# Side-chain substitutions in a minibinder against a universal stress protein

The target was a universal stress protein from Alphaproteobacteria.

Target sequence: MYKHILVATDGSEPAERAMRDGFQLAKLLGAKVSAITVSRPWQAVAPGELMVAFPEEEYMQGIQQLAEENLKKVTEAAAAAGVTCETMHVINDQVYQAIIDAAEKNGCDLLVLGSHGRTGLAQLFLGSETQKVLAHTKIPVLVHR

Starting minibinder sequence: MEWKEKEKNGKKLEYILLKESNVWILGIKIKNEDEEIEQFKFYGEDPKDAEAIADFLFEIKNK

Predicted structure:
Amino acid sequence: MYKHILVATDGSEPAERAMRDGFQLAKLLGAKVSAITVSRPWQAVAPGELMVAFPEEEYMQGIQQLAEENLKKVTEAAAAAGVTCETMHVINDQVYQAIIDAAEKNGCDLLVLGSHGRTGLAQLFLGSETQKVLAHTKIPVLVHR
Amino acid sequence: MEWKEKEKNGKKLEYILLKESNVWILGIKIKNEDEEIEQFKFYGEDPKDAEAIADFLFEIKNK
């Protein structure tokens, strides 16, 4: 039914739950998995007056280290589930677009996403990036709440 | 709206299919061993895919 599943992770518990369900689904279907983590560029997080206090090089090193930690967890979870998984770190101000572009570039036929991102809100509603993905893709999407 | 029920391996799955803006939205409730209910939404055009996804999720959560 599905042959190539994209999972997205920001290292949060909701995203990790969605990723693990994505791995289990891939195992049942005999599908491969691509995993993406997206970081925003320095210009998107340090406008104007904060640029002096928040050096670009330090920021870029930090997001690289965080992405490596997140994708190491993905690789370990994929190995434990017995599924083939390729990982990606992408820098893009529009996280939802990076997810869609990666899915299209890799020929993914299903997206598995968490319901909300890093804030870990107790309320059960969709995060803004997940809503944007749903609004801008025709690729089927499974959302874990 | 009507929630439907499926039974597999002596366990029960509750689900609902809704059509919204040319997309089928499947609400799935799966009761796990700790009596927690996990909820999923599947956004796809084919309701047969939504039902197949529900069956796979049920199998994953009831192993």

All structures and outcomes described here were predicted by computation, and none was measured in an experiment.

## 1. F40T

With F40T, the first candidate was predicted to bind worse than the starting design, which remained the template (the best design so far, and the basis for the next candidate). In the binder's fourth strand, F40 had rested against D21, L142 and H144 of the target. With threonine there, the complex could not be modelled with confidence. A small, branched side chain probably could not cover the surface spanned by the aromatic ring.

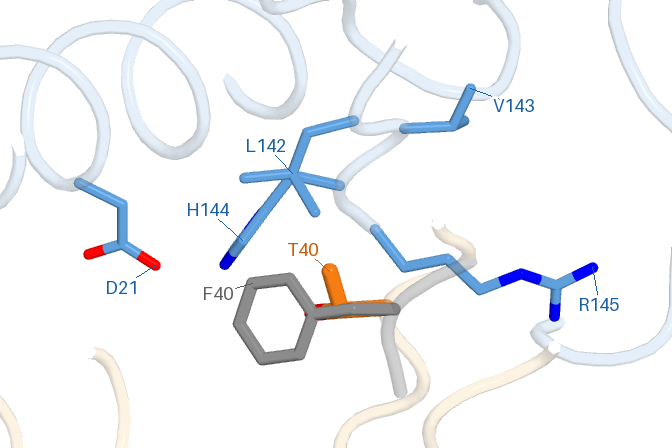
The F40T substitution near target D21, L142 and H144, with the old side chain in gray, the new one in orange and target residues in blue. Throughout, dashed lines are the polar contacts of just the one model drawn; the discussion ignores those that don't recur across predictions.

## 2. K41A, F42N and E45Y

The candidate combining K41A, F42N and E45Y scored far below the template in silico and had no reliable binding arrangement. In the template's fourth strand, K41 had formed a backbone hydrogen bond with target V143, and F42 had lain against target Y2, P140 and L142. The loop residue E45 had only grazed target K138. Placing a polar asparagine on a largely hydrophobic patch was a plausible cause, although the three effects could not be separated.

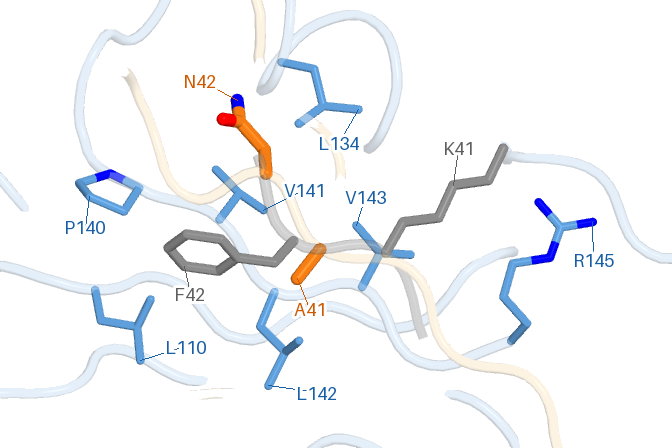
F42N and K41A overlaid on the template's pose, near target P140, V141, L142 and V143.

## 3. E59I and K61D

Together, E59I and K61D in the binder's helix gave a poorer predicted binder. Isoleucine at position 59 touched target L28, just as glutamate had. K61, however, had formed a salt bridge with target D21, whereas D61 made no lasting contact. Exchanging a complementary charge for a like one seemed the likelier source of the decline.

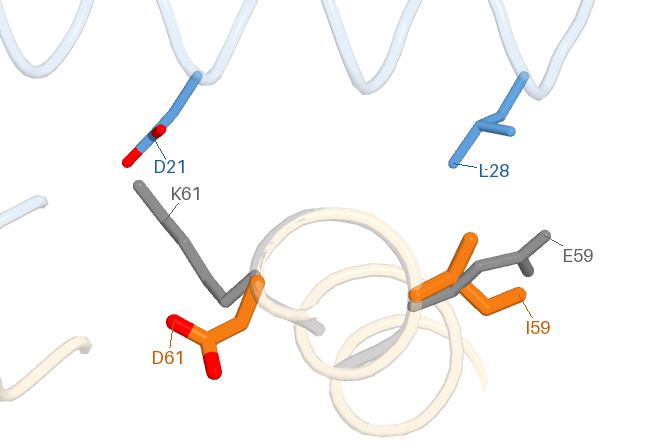
E59I and K61D with target L28 and D21.

## 4. E38M, Y43F and E59D

Carrying E38M, Y43F and E59D, this candidate was expected to be a much weaker binder than the template. In the fourth strand, E38 had sat near the like charge of target D21, while Y43 had contacted target L134 and V143 and hydrogen-bonded through its backbone to V141. In the helix, E59 had leaned on target L28. The candidate's placement was too uncertain to show what became of these contacts, so no single substitution could be blamed.

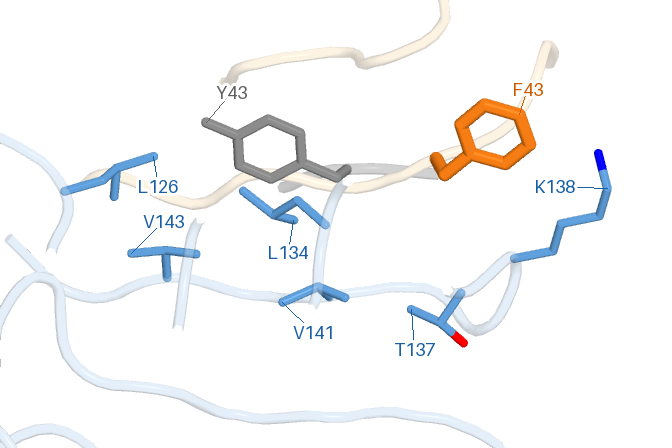
Y43F superimposed on the template's pose, near target L134, V141 and V143.

## 5. Q39Y and Y43F

The pair Q39Y and Y43F underperformed the template in silico. F43 preserved the packing on target L134 and V143 and the backbone bond to V141, so those contacts did not require the tyrosine hydroxyl. Earlier in the same strand, Q39 had lain against target R145 and shared a backbone hydrogen bond with it, but Y39 only brushed target V143, H144 and R145. Looser strand pairing may have explained the result, though neither substitution was tested alone.

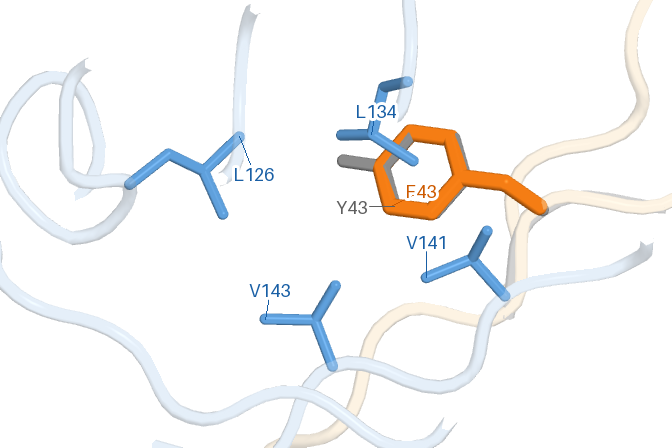
Y43F among target L126, L134, V141 and V143.

## 6. K41D

The single substitution K41D was predicted to bind better, and this candidate became the template. Aspartate kept the backbone hydrogen bond that lysine had made with target V143, while also settling against target R145 and forming a salt bridge with it. Elsewhere, binder E38 gained a hydrogen bond to target H144, and binder E59 lost contact with target L28. The improvement most likely came from replacing a positive charge near the arginine with a negative one, adding side-chain attraction to the existing strand pairing.

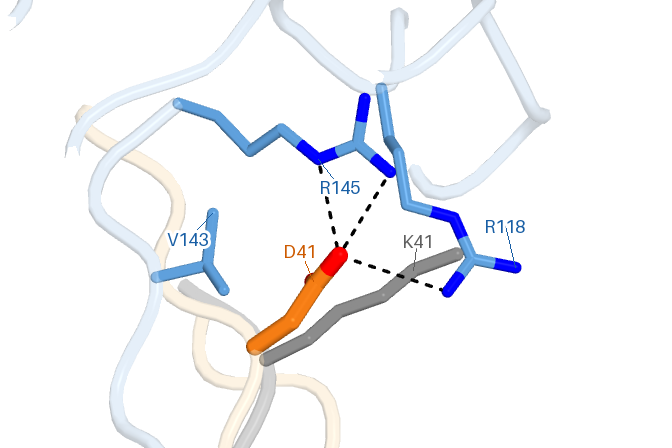
K41D beside target R118, V143 and R145.

## 7. F56E and I60E

Introducing F56E and I60E into the helix produced a weaker expected binder than the K41D template. F56 had covered target L25, L28 and L29, but E56 reached only L28. Likewise, I60 had contacted target Q24, L25 and L28, while E60 retained only Q24. Binder I53 also drew away from target M1 and Y2, and binder L57 from target L142. Charged carboxylates are costly to bury against leucines, which probably loosened the helix along this face.

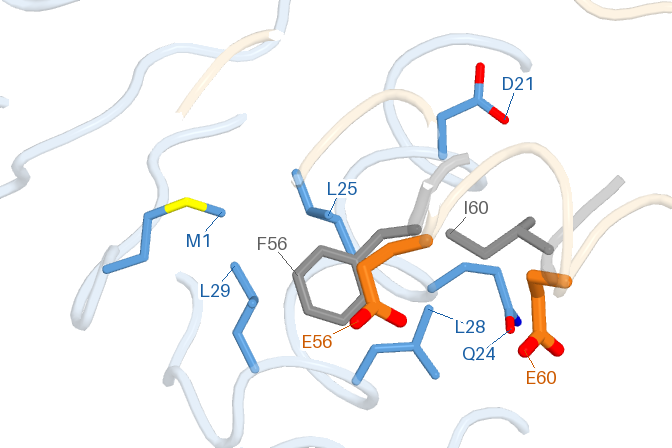
F56E and I60E facing target Q24, L25, L28 and L29.

## 8. E38N

E38N left predicted binding about the same, and the template was retained. The strand residue E38 had hydrogen-bonded to target H144 while lying near the negative charge of target D21. Asparagine made no persistent target contact, and binder F42 picked up packing on target Y2. Relief of the repulsion may have offset the lost hydrogen bond, or neither interaction may have mattered much.

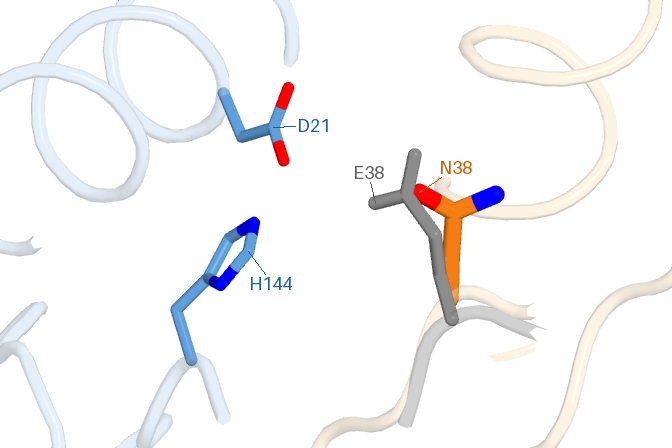
E38N with target D21 and H144.

## 9. Q39N, I53M and D55L

A candidate with Q39N, I53M and D55L outperformed the template in silico and replaced it. N39 maintained the backbone bond to target R145, though without glutamine's packing in this model. In the helix, I53 had contacted target M1, Y2, L25 and L142; M53 gave up M1 but reached L110. Neither residue at position 55 engaged the target consistently.

Binder L57 and E59 gained contacts with target L25 and L28, respectively. Meanwhile, binder E38 and D49 lost their hydrogen bonds to target H144 and Y2, and binder F56 left target L25. The long, flexible methionine may have fitted the hydrophobic recess better, but its contribution was not isolated.

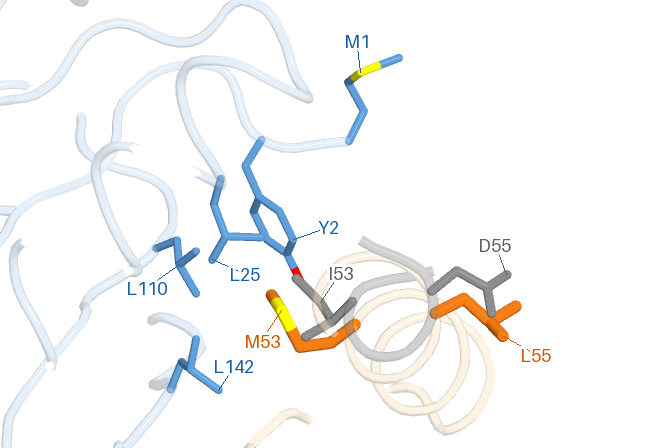
I53M and D55L, shown with target M1, Y2, L25, L110 and L142.

## 10. M1G, D49A and A52D

The binder substitutions M1G, D49A and A52D yielded a better predicted binder, and all three were carried forward. Neither the N-terminal residue nor helix position 52 had a stable target contact before or after the change. At position 49, alanine only skimmed target Y2, as aspartate had. The contacts therefore did not explain the gain.

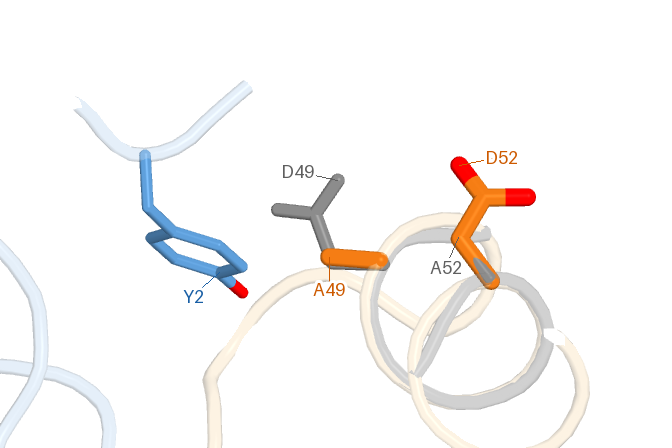
D49A and A52D, shown with target Y2.

## 11. I28A and E35G

With I28A in its third strand and E35G in its fourth, the next candidate scored above the template in silico and took its place. Neither position made sustained contact with the target in either design. Binder F42 gained packing on target V141, while binder L57 lost it on target L25. The smaller residues may have let the binder's sheet settle differently, but any such effect was indirect.

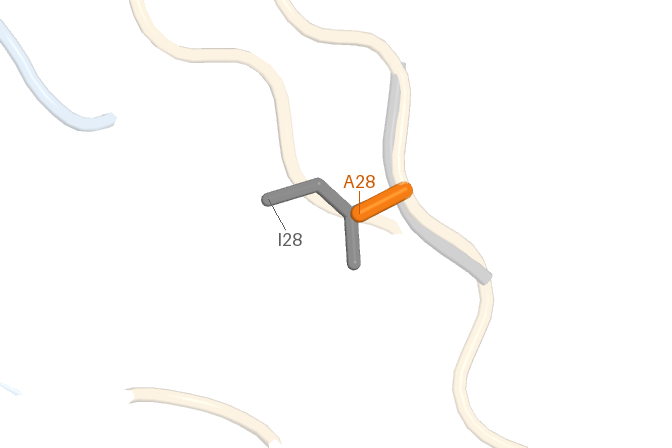
The binder's I28A substitution, with no target residue near enough to be drawn.

## 12. F40S

F40S was predicted to bind worse than the updated template. Where phenylalanine had packed against target D21, L142 and H144, serine made only glancing contacts with D21 and the L142–R145 stretch. Binder F42 lost target V141, and binder F56 exchanged target M1 for L25. Taken with F40T, this suggested that a small hydroxyl-bearing residue could not supply the nonpolar bulk needed here.

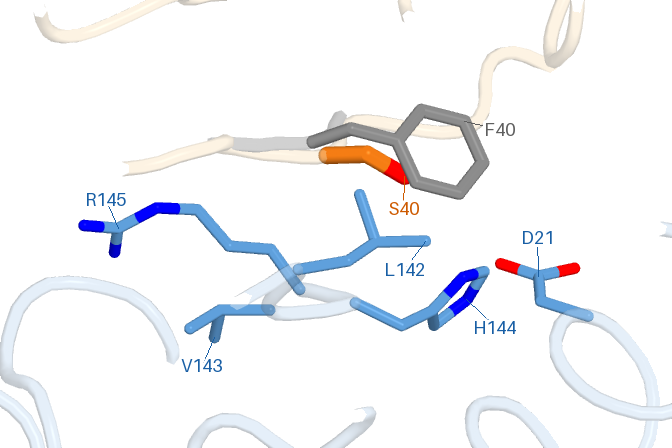
F40S near target D21, L142, V143, H144 and R145.

## 13. N39Y, Y43W and I60N

Combining N39Y, Y43W and I60N gave a far poorer predicted binder. Y39 kept both the backbone bond and the packing that N39 made with target R145 in this template, so tyrosine here did not necessarily break the strand pairing. W43 retained target L134 and the backbone bond to V141 but lost V143. Of the target residues Q24, L25 and L28 that I60 had covered, N60 reached only L28.

Binder F40 also lost target D21 and H144, binder E38 moved away from D21, and binder F56 gained target L25. An oversized ring in the strand and a polar residue in the helix may both have disturbed the fit.

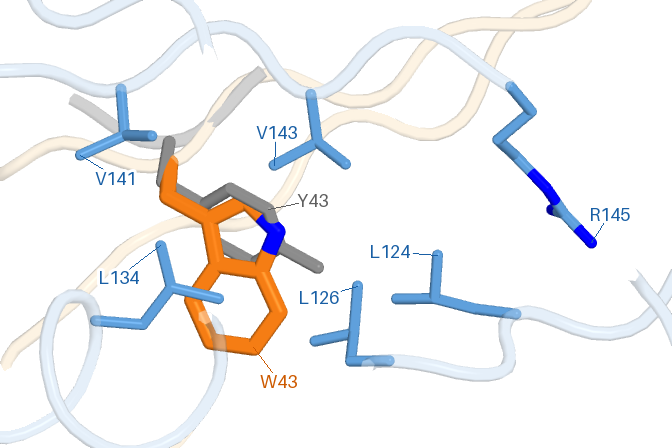
Y43W among target L126, L134, V141 and V143.

## 14. D52Y and M53F

The helix substitutions D52Y and M53F were expected to make a much weaker binder. Y52 touched target M1, as D52 did in this template, and F53 met the same target residues as methionine: Y2, L25, L110 and L142. Elsewhere, binder F42 lost target V141 and binder E59 lost target L28. These modest changes did not account for so large a decline, although rigid rings may have crowded the interface.

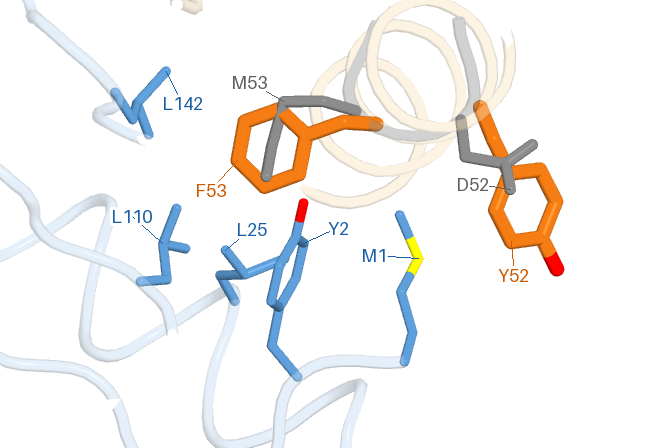
M53F and D52Y with target M1, Y2, L25, L110 and L142.

## 15. E45K, L57T and K63E

E45K, L57T and K63E together placed the candidate far below the template in predicted binding. In the loop, K45 lay against target K138, which glutamate had only brushed. In the helix, T57 still touched target L142, as leucine had, and at the C-terminus E63 lost lysine's faint contact with target L28. Binder F40 lost target L142, while binder I60 gained target D21. Bringing two lysines together and reducing the hydrophobic bulk at position 57 were both plausible costs.

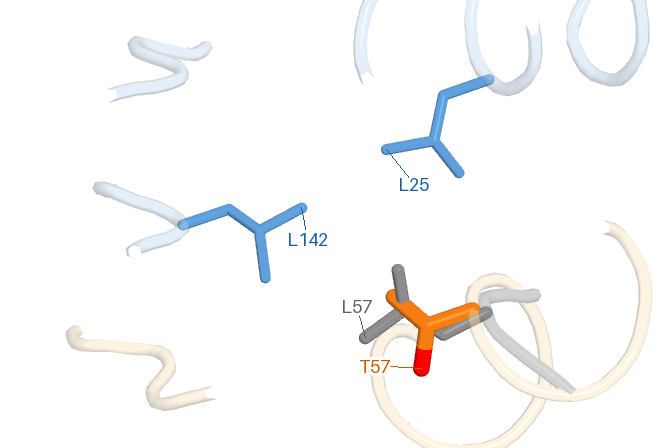
L57T near target L25 and L142.

## 16. F42Y

With F42Y, predicted binding was essentially unchanged, and the substitution was not adopted. Phenylalanine had rested on target P140, V141 and L142. Tyrosine kept P140 and L142, lost V141 and added a hydrogen bond to target Y2, while binder L57 regained target L25. The strand position apparently accommodated either ring, with no net benefit from the hydroxyl.

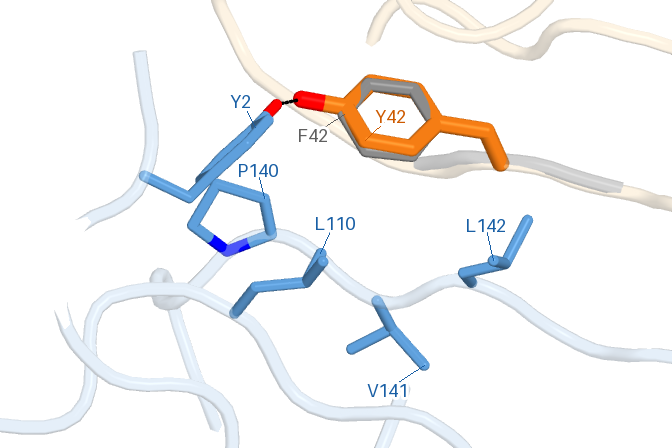
F42Y with target Y2, P140, V141 and L142.

## The final design and the target's preferences

The best design overall was candidate 11, which carried M1G, I28A, E35G, Q39N, K41D, D49A, A52D, I53M and D55L. It was predicted to bind far better than the starting design, and its interface was modelled with confidence.

Final minibinder sequence: GEWKEKEKNGKKLEYILLKESNVWILGAKIKNEDGEIENFDFYGEDPKAAEDMALFLFEIKNK

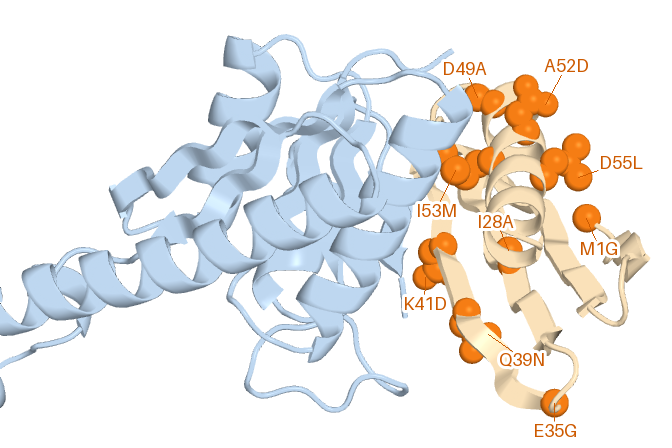
The final complex, with the target in pale blue, the binder in pale orange and the side chains that differ from the start as orange spheres.

The predictions favored a binder strand paired with the target's V141–R145 strand, through backbone hydrogen bonds from binder positions 39, 41 and 43. The clearest side-chain preferences, each tested alone, were aspartate over lysine at 41, beside target R145, and phenylalanine over serine or threonine at 40, against target D21, L142 and H144. Position 42 accepted phenylalanine or tyrosine over target P140 and L142, and position 38 accepted glutamate or asparagine. Tyrosine was retained at 43, against target L134 and V143; candidates with other rings there fared worse, though always with additional substitutions.

On the binder's helix, the models favored a hydrophobic face: flexible M53 reaching target Y2, L25, L110 and L142, L57 on target L142, and F56 and I60 together covering target L25, L28 and L29. Binder K61 supplied a positive partner for target D21. The evidence here came from combined substitutions, which argued tentatively against polar residues at binder positions 42, 56, 57 and 60 (other than tyrosine at 42), paired aromatic rings at 52 and 53, and like charges facing target D21 from position 61 or target K138 from position 45.